User: The surface this nanobody covers on its target is built from helix faces and the loop at the end of the chain, and it mixes greasy, aromatic and charged side chains. The target is the cyclin-like domain of transcription factor TFIIB from a Nitrososphaeraceae archaeon. Here are both chains, each numbered straight through from its first residue rather than by an antibody scheme.
Target: MPLIDPVKCVLKLANKTGVSEKIKRAGIAYMKQVMDSNASAGRDPMGLAATVLYIACQNYGDRSRSQKYFADAAGISDVTIRNRYQELRRKILVYQHK
Starting nanobody: QVQLVESGGGSVQAGGSLRLSCAASGKTDDIRGFGWFRQAPGKEREGVAALLRLFGGTYYADSVKGRFTVSLDNAKNTVYLQMNSLKPEDTALYYCAALVLRIIVTLNPEEYDYWGQGTQVTVSA
How do the two meet?

Advisor: Everything here, from structures to effects on binding, is computed and not measured, so whether any design really binds is unknown. In the starting model, the nanobody's CDR2 covers a mostly greasy target patch: Phe55 sits against Ile55, Tyr85, Leu88, Arg89, Ile92 and Leu93, while Leu54 touches Tyr30, Ile55 and Ile92. In CDR1, Asp29 pairs with the target's Arg25, and Arg32 with its Asp36. CDR3 reaches Asp36, Ser37 and Tyr95 through Ile103 and Ile104. Framework residue Asn74 uses its side chain to hydrogen-bond the backbone of the target's Asn59.

User: Take R53M first. It replaces a charged CDR2 arginine with a greasy, flexible methionine. How does it do?

Advisor: This design ranks lower than the starting nanobody, which stays the current lead. Arg53 hydrogen-bonds the target's Asn59 through its backbone and Tyr60 through its side chain. With Met53 the model gives no placement worth trusting, so the contacts can't say which loss, if any, matters.

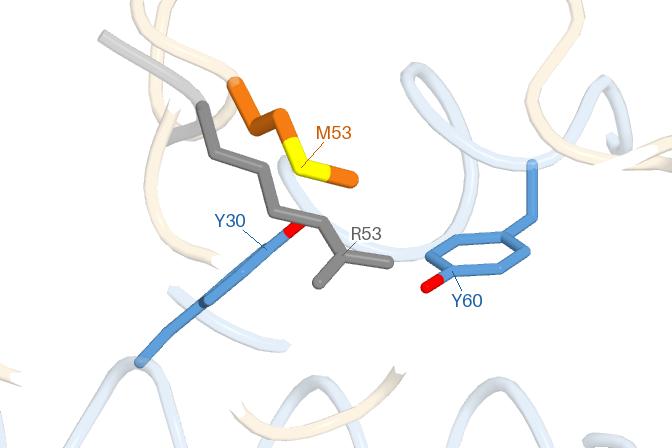
Close-up of R53M, with the old side chain gray, the new one orange and the target's Tyr30 and Tyr60 blue. In every panel, a dashed line is a polar contact in that particular model; some don't hold up in repeat predictions, and the text doesn't count them.

User: What about R32L, which puts an uncharged leucine in CDR1?

Advisor: R32L is predicted to impair binding, so the lead is unchanged. Arg32 forms a salt bridge with the target's Asp36 and rests on Gln33. Leucine's own pose is unreliable, but it carries no charge, so losing the partner for Asp36 is a likely reason.

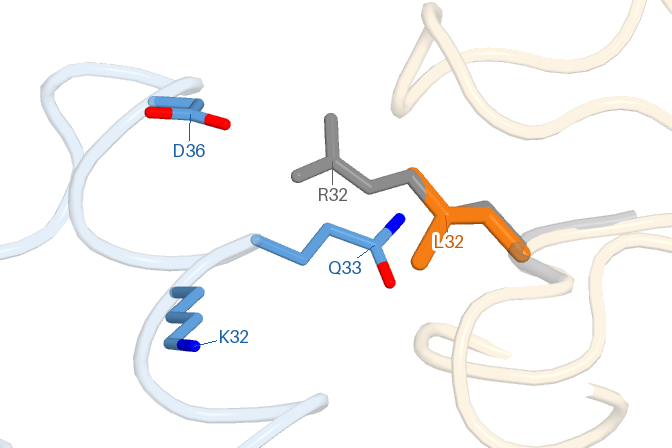
Close-up of R32L, laid onto the earlier design's pose, with the target's Lys32, Gln33 and Asp36.

User: Next come two swaps together: Y59R at the end of CDR2 and I103L in CDR3. What happens?

Advisor: The pair ranks level with the current lead, and neither swap is kept. Tyr59 leaves the target's Tyr95, and Arg59 only grazes His97. Leu103 gives up Asp36 and Ser37 for Gln33 and Ile92. Val105 gains Gln96, while Leu52 loses Leu93. The gains and losses may roughly cancel, but the pair can't show what either swap does alone.

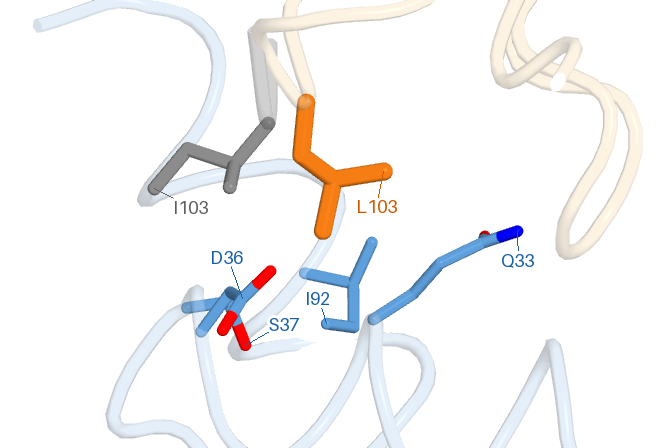
Close-up of I103L, with the target's Gln33, Asp36, Ser37 and Ile92.

User: Then G57I, which gives a bare CDR2 glycine a bulky greasy side chain?

Advisor: No real change in predicted binding, so Gly57 stays. Ile57 settles against the target's Leu93, which glycine hardly reaches, and Ile103 picks up Gln33 and Ile92. In exchange, Leu52 loses both Ile92 and Leu93. One reading is that the added bulk takes over greasy contact that Leu52 was already supplying.

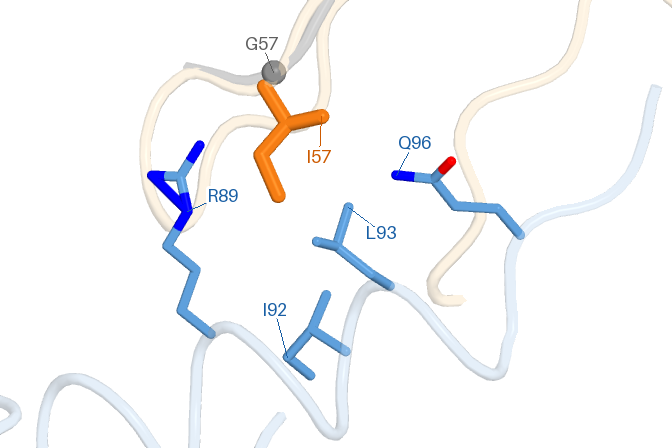
Close-up of G57I, with the target's Arg89, Ile92, Leu93 and Gln96.

User: L52P changes that neighboring leucine itself, to proline. Better or worse?

Advisor: It is a poorer predicted binder than the current lead, and Leu52 is retained. Leu52 lies against the target's Ile92 and Leu93. The model can't place Pro52 with confidence, though proline is smaller than leucine and may fill that greasy spot less well.

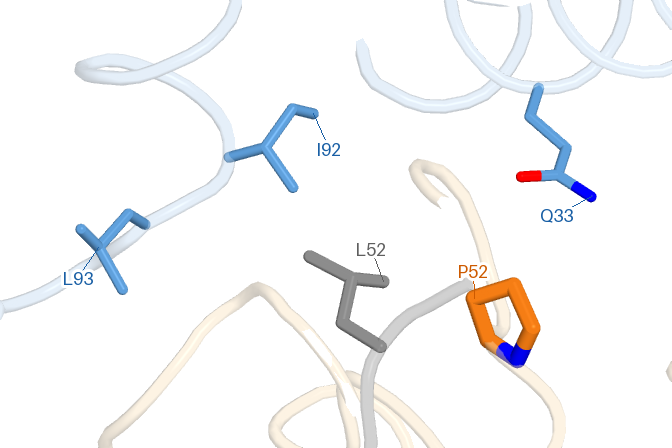
Close-up of L52P, with the target's Gln33, Ile92 and Leu93.

User: Now a double swap in CDR2, L52I with R53V, so both positions carry branched, greasy side chains. Where does it land?

Advisor: This design outperforms the current lead in silico, and both swaps are carried forward. Ile52 moves from the target's Ile92 and Leu93 to Gln96. Val53 gives up the side-chain hydrogen bond to Tyr60 but gains contact with Tyr30, and its backbone still bonds Asn59. Tyr59 loses its packing against Tyr95. Greasy contact between Val53 and Tyr30 may help, but the two swaps came together, so neither can claim the gain. The result does show that the Tyr60 bond is not indispensable.

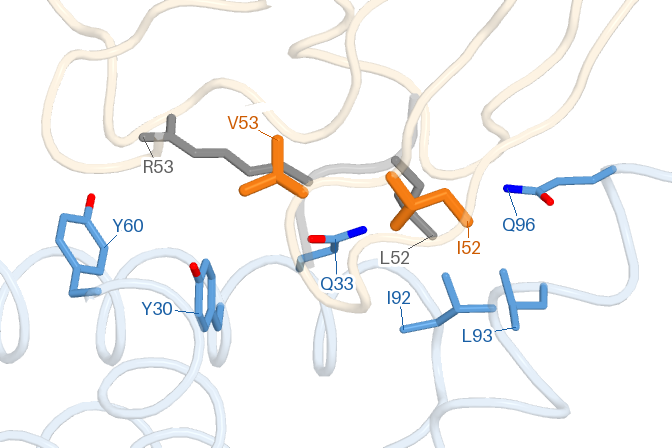
Close-up of L52I and R53V, with the target's Tyr30, Gln33, Tyr60, Ile92, Leu93 and Gln96.

User: With Ile52 and Val53 in the lead, what does R32M do in CDR1? Methionine is long like arginine, but neutral.

Advisor: R32M ranks far lower, and arginine stays. In the current lead, Arg32 touches the target's Gln33 and Asp36 and keeps its salt bridge to Asp36. The model offers no dependable pose for Met32. Similar length without the charge appears not to be enough, which fits the result for leucine.

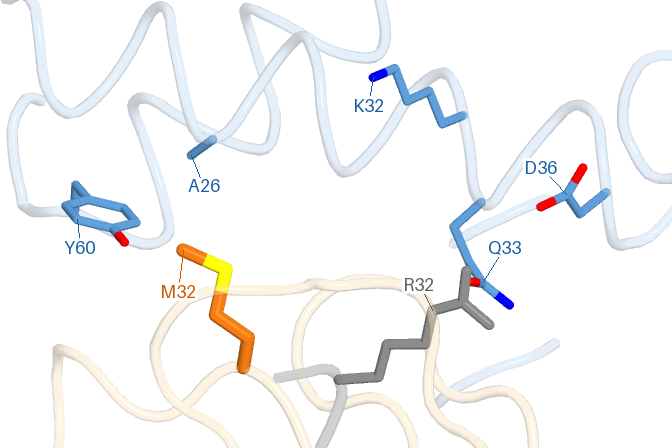
Close-up of R32M, with the target's Ala26, Lys32, Gln33, Asp36 and Tyr60.

User: Two CDR2 swaps next: F55Y, which adds a hydroxyl to the ring, and Y59K, which trades a ring for a charge. How do they fare?

Advisor: Together they are predicted to impair binding severely, so neither is adopted. Phe55 is surrounded by the target's Ile55, Tyr85, Leu88, Arg89 and Ile92, whereas Tyr59 only brushes Leu93 and Gln96. Neither new side chain is placed reliably. Phe55 has more contact to lose, but this pair alone can't divide the blame.

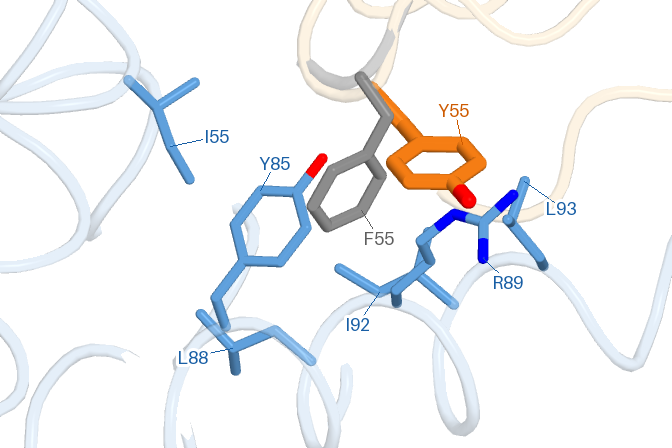
Close-up of F55Y, laid onto the earlier design's pose, with the target's Ile55, Tyr85, Leu88, Arg89, Ile92 and Leu93.

User: Back in CDR1, R32Y brings in an aromatic residue that can still hydrogen-bond. Does that change the ranking?

Advisor: R32Y underperforms the current lead in silico, and Arg32 remains. Here the new contacts are visible: Tyr32 still touches the target's Gln33 and hydrogen-bonds Asp36, but the salt bridge is gone. Ile52 also loses Gln96. A neutral hydrogen bond is probably a weaker answer to Asp36 than a full positive charge.

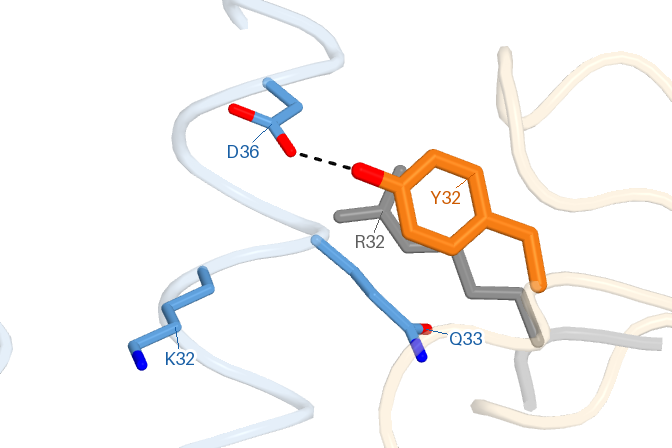
Close-up of R32Y, with the target's Lys32, Gln33 and Asp36.

User: And F55Y on its own, with Tyr59 left in place?

Advisor: F55Y alone ranks far lower than the current lead, so Phe55 stays. This isolates the swap: the added hydroxyl is enough for a large predicted loss, whatever Y59K contributed earlier. No trustworthy pose emerges for Tyr55. The likely reason is that a polar group suits the mostly greasy surroundings of Ile55, Leu88 and Ile92 on the target poorly.

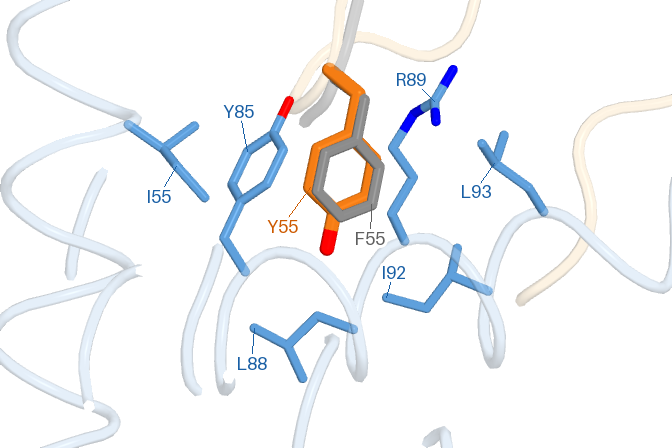
Close-up of F55Y alone, laid onto the earlier design's pose, with the target's Ile55, Tyr85, Leu88, Arg89, Ile92 and Leu93.

User: L54D, next door in CDR2, replaces leucine with a negatively charged aspartate. What is the prediction?

Advisor: A much poorer predicted binder, so the lead keeps Leu54. That leucine lies against the target's Tyr30, Ile55 and Ile92, and its backbone hydrogen-bonds Asn59. Where Asp54 would go is unclear from the model, but a charge among greasy side chains is a plausible cause of the drop.

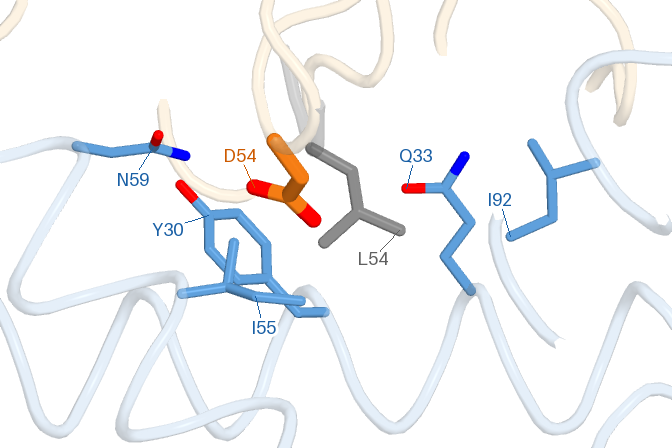
Close-up of L54D, laid onto the earlier design's pose, with the target's Tyr30, Gln33, Ile55, Asn59 and Ile92.

User: Y59L tests that tyrosine by itself, swapping its ring for a smaller greasy group. And the result?

Advisor: Y59L ranks lower, and Tyr59 is kept. The contacts explain little: tyrosine lightly meets the target's Leu93 and Gln96, and leucine lightly meets Gln96 alone. Losing the larger aromatic ring may matter, but that is a tentative reading.

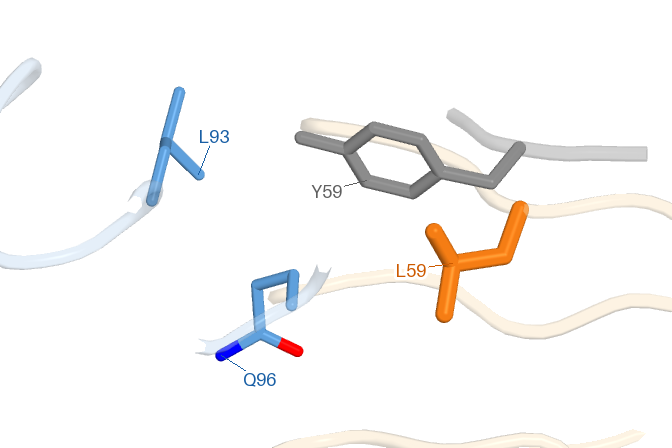
Close-up of Y59L, with the target's Leu93 and Gln96.

User: R32H puts histidine in CDR1, a ring that is only sometimes charged. How does it compare?

Advisor: It falls far below the current lead, which still has Arg32. The arginine's contacts are with the target's Gln33 and Asp36, including the salt bridge, and His32 has no pose to rely on. Histidine is shorter and less dependably charged, so it is probably a weaker partner for Asp36.

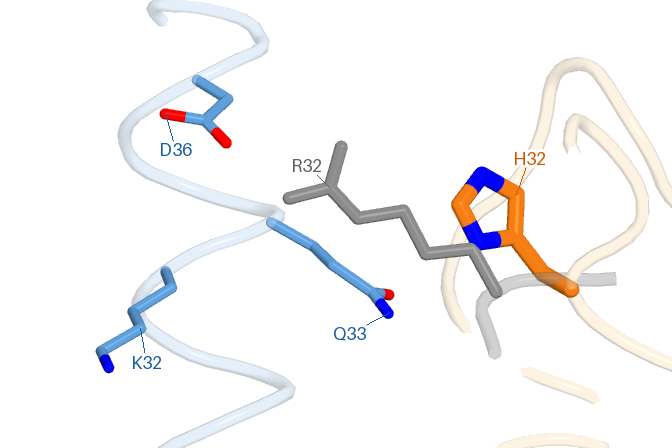
Close-up of R32H, with the target's Lys32, Gln33 and Asp36.

User: In CDR3, I103L and I104K arrive together, one greasy for greasy, the other greasy for charged. What do they do?

Advisor: The pair is predicted to improve binding, and both swaps join the current lead. Leu103 keeps the target's Asp36, trades Ser37 for Tyr95, and gains a hydrogen bond from its backbone to Gln96. Lys104 still lies against Tyr95, as Ile104 did. The new backbone bond may contribute, but the design doesn't separate one swap from the other.

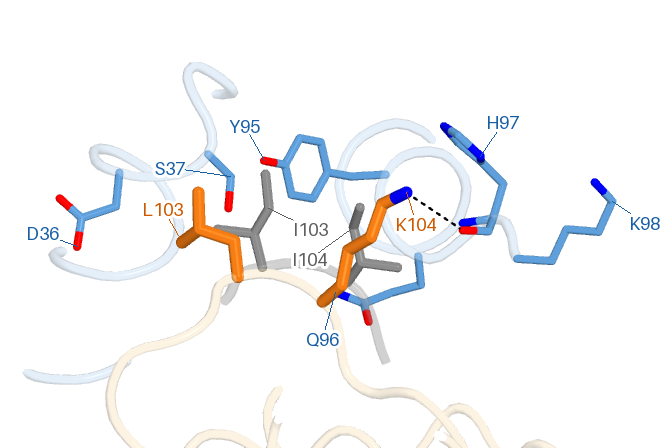
Close-up of I103L and I104K, with the target's Asp36, Ser37, Tyr95, Gln96, His97 and Lys98.

User: K104L then makes position 104 greasy again while keeping Leu103. Which way does it go?

Advisor: K104L ranks far lower, so Lys104 stays. Lysine touches the target's Tyr95, while leucine has no pose firm enough to compare. Leucine is shorter and uncharged, and either difference could matter, though no listed contact shows the lysine's charge at work. What the comparison does favor is lysine over leucine here, with Leu103 beside it.

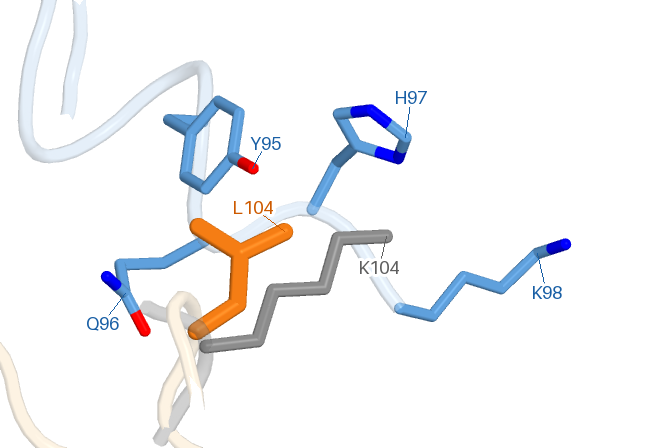
Close-up of K104L, laid onto the earlier design's pose, with the target's Tyr95, Gln96, His97 and Lys98.

User: One position along, V105L lengthens a greasy side chain slightly. Does the extra size register?

Advisor: It does: V105L is a better predicted binder, and Leu105 is carried forward. Val105 sits on the target's Gln96 and hydrogen-bonds it through the backbone. Leu105 keeps a backbone-to-backbone bond there and adds Leu93 and Tyr95, probably thanks to its larger side chain. Around it, Ile52 and Phe55 gain Leu93 and Leu103 swaps Asp36 for Gln33, while Asp29 loses its packing on Arg25 and Leu54 loses Ile92.

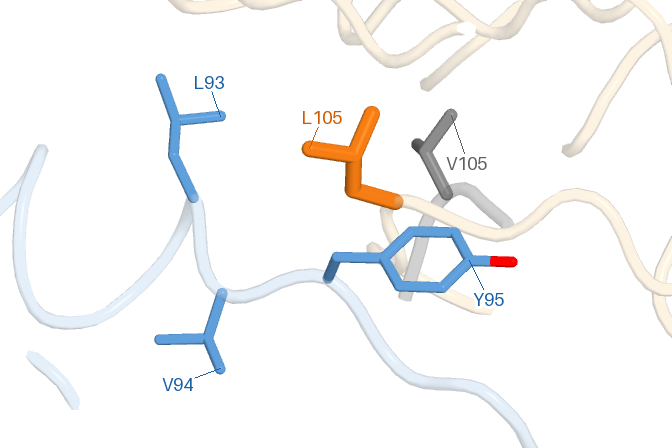
Close-up of V105L, with the old binder laid onto the new pose and the target's Leu93, Val94 and Tyr95.

User: Another CDR2 pair: I52L, a near match in size, and F55K, which puts a charge in place of the ring. What comes of it?

Advisor: This design ranks far below the current lead, and both swaps are dropped. Ile52 rests on the target's Leu93, and Phe55 on the wide patch from Ile55 to Leu93. Neither replacement is confidently positioned. A lysine charge in that mostly greasy patch is a reasonable suspect, but the effect of I52L remains unknown.

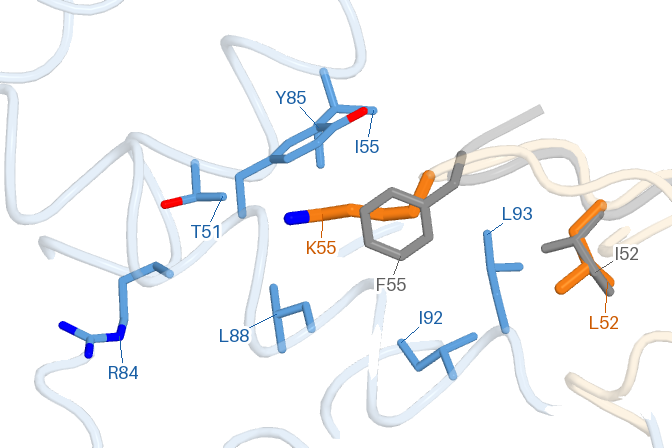
Close-up of I52L and F55K, laid onto the earlier design's pose, with the target's Thr51, Ile55, Arg84, Tyr85, Leu88, Ile92 and Leu93.

User: L54I is subtler, moving a branch of the side chain without changing its size or greasiness. Any effect?

Advisor: Yes, L54I outperforms the current lead in silico, so Ile54 is adopted. The listed contacts don't explain why: both residues touch the target's Tyr30 and Ile55, and both hydrogen-bond Asn59 through the backbone. The difference in shape may suit the site, but that is only a guess.

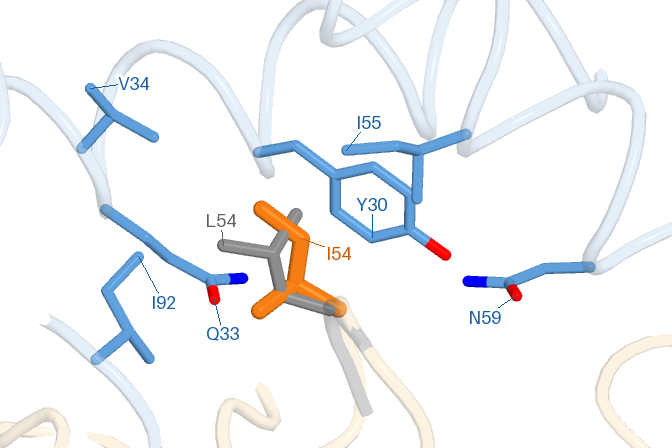
Close-up of L54I, with the target's Tyr30, Gln33, Val34, Ile55, Asn59 and Ile92.

User: And F55P with N108Y, one swap in CDR2 and one in CDR3?

Advisor: The two together are predicted to impair binding badly, and the lead keeps Phe55 and Asn108. Phe55 covers the target's Ile55, Tyr85, Leu88, Arg89, Ile92 and Leu93, while Asn108 rests on Lys98. Neither new residue has a credible pose. Proline has no aromatic ring and less bulk to cover that patch, a likely cost, but the share due to N108Y can't be told.

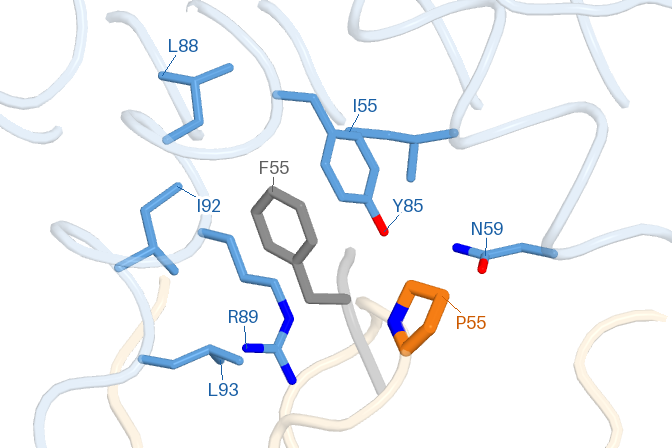
Close-up of F55P, laid onto the earlier design's pose, with the target's Ile55, Asn59, Tyr85, Leu88, Arg89, Ile92 and Leu93.

User: So which design finishes as the best, and how does it compare with the starting nanobody?

Advisor: The best is the current lead after L54I, carrying L52I, R53V, L54I, I103L, I104K and V105L. It ranks far higher than the start, and its interface is modelled with confidence. CDR3 now runs along the end of the target chain: Leu105 and Leu107 meet Tyr95, Lys104 meets Gln96, Thr106 hydrogen-bonds the Gln96 backbone through its side chain, and Asn108 meets Lys98.
Final nanobody: QVQLVESGGGSVQAGGSLRLSCAASGKTDDIRGFGWFRQAPGKEREGVAALIVIFGGTYYADSVKGRFTVSLDNAKNTVYLQMNSLKPEDTALYYCAALVLRLKLTLNPEEYDYWGQGTQVTVSA

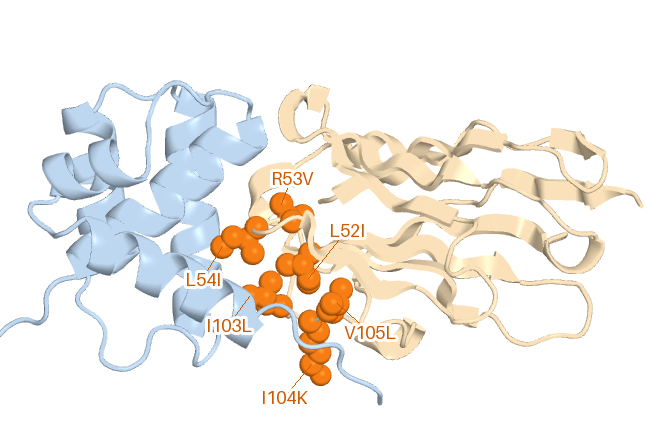
The whole final complex, with the target pale blue, the binder pale orange and the side chains that differ from the start shown as orange spheres.

User: What, then, does this target want from a binder?

Advisor: The predictions favor a greasy center with a positive charge beside it. At position 55, keep phenylalanine for the patch around the target's Ile55, Leu88 and Ile92: tyrosine alone costs a great deal, and the designs with lysine or proline also fall far, though each had a second swap. Position 54 wants a greasy residue, isoleucine ahead of leucine, and aspartate should be avoided.

At position 32, keep arginine to pair with the target's Asp36. Leucine, methionine, tyrosine and histidine all rank lower, even though tyrosine keeps a hydrogen bond.

At positions 52 and 53, isoleucine and valine help as a pair, with their separate shares unknown; proline at 52 and methionine at 53 each rank lower in the starting background. Filling Gly57 with isoleucine brings nothing. Tyrosine beats leucine at 59, while arginine and lysine there were seen only alongside other swaps.

Along the target's Tyr95 and Gln96, leucine is favored over valine at 105, and lysine over leucine at 104. Leu103 is less certain, since it was level in one pair and part of a gain in another. Asp29, facing Arg25, and Asn74, bonded to the Asn59 backbone, were never varied; their contacts persist in the final model, so keeping them is the cautious choice.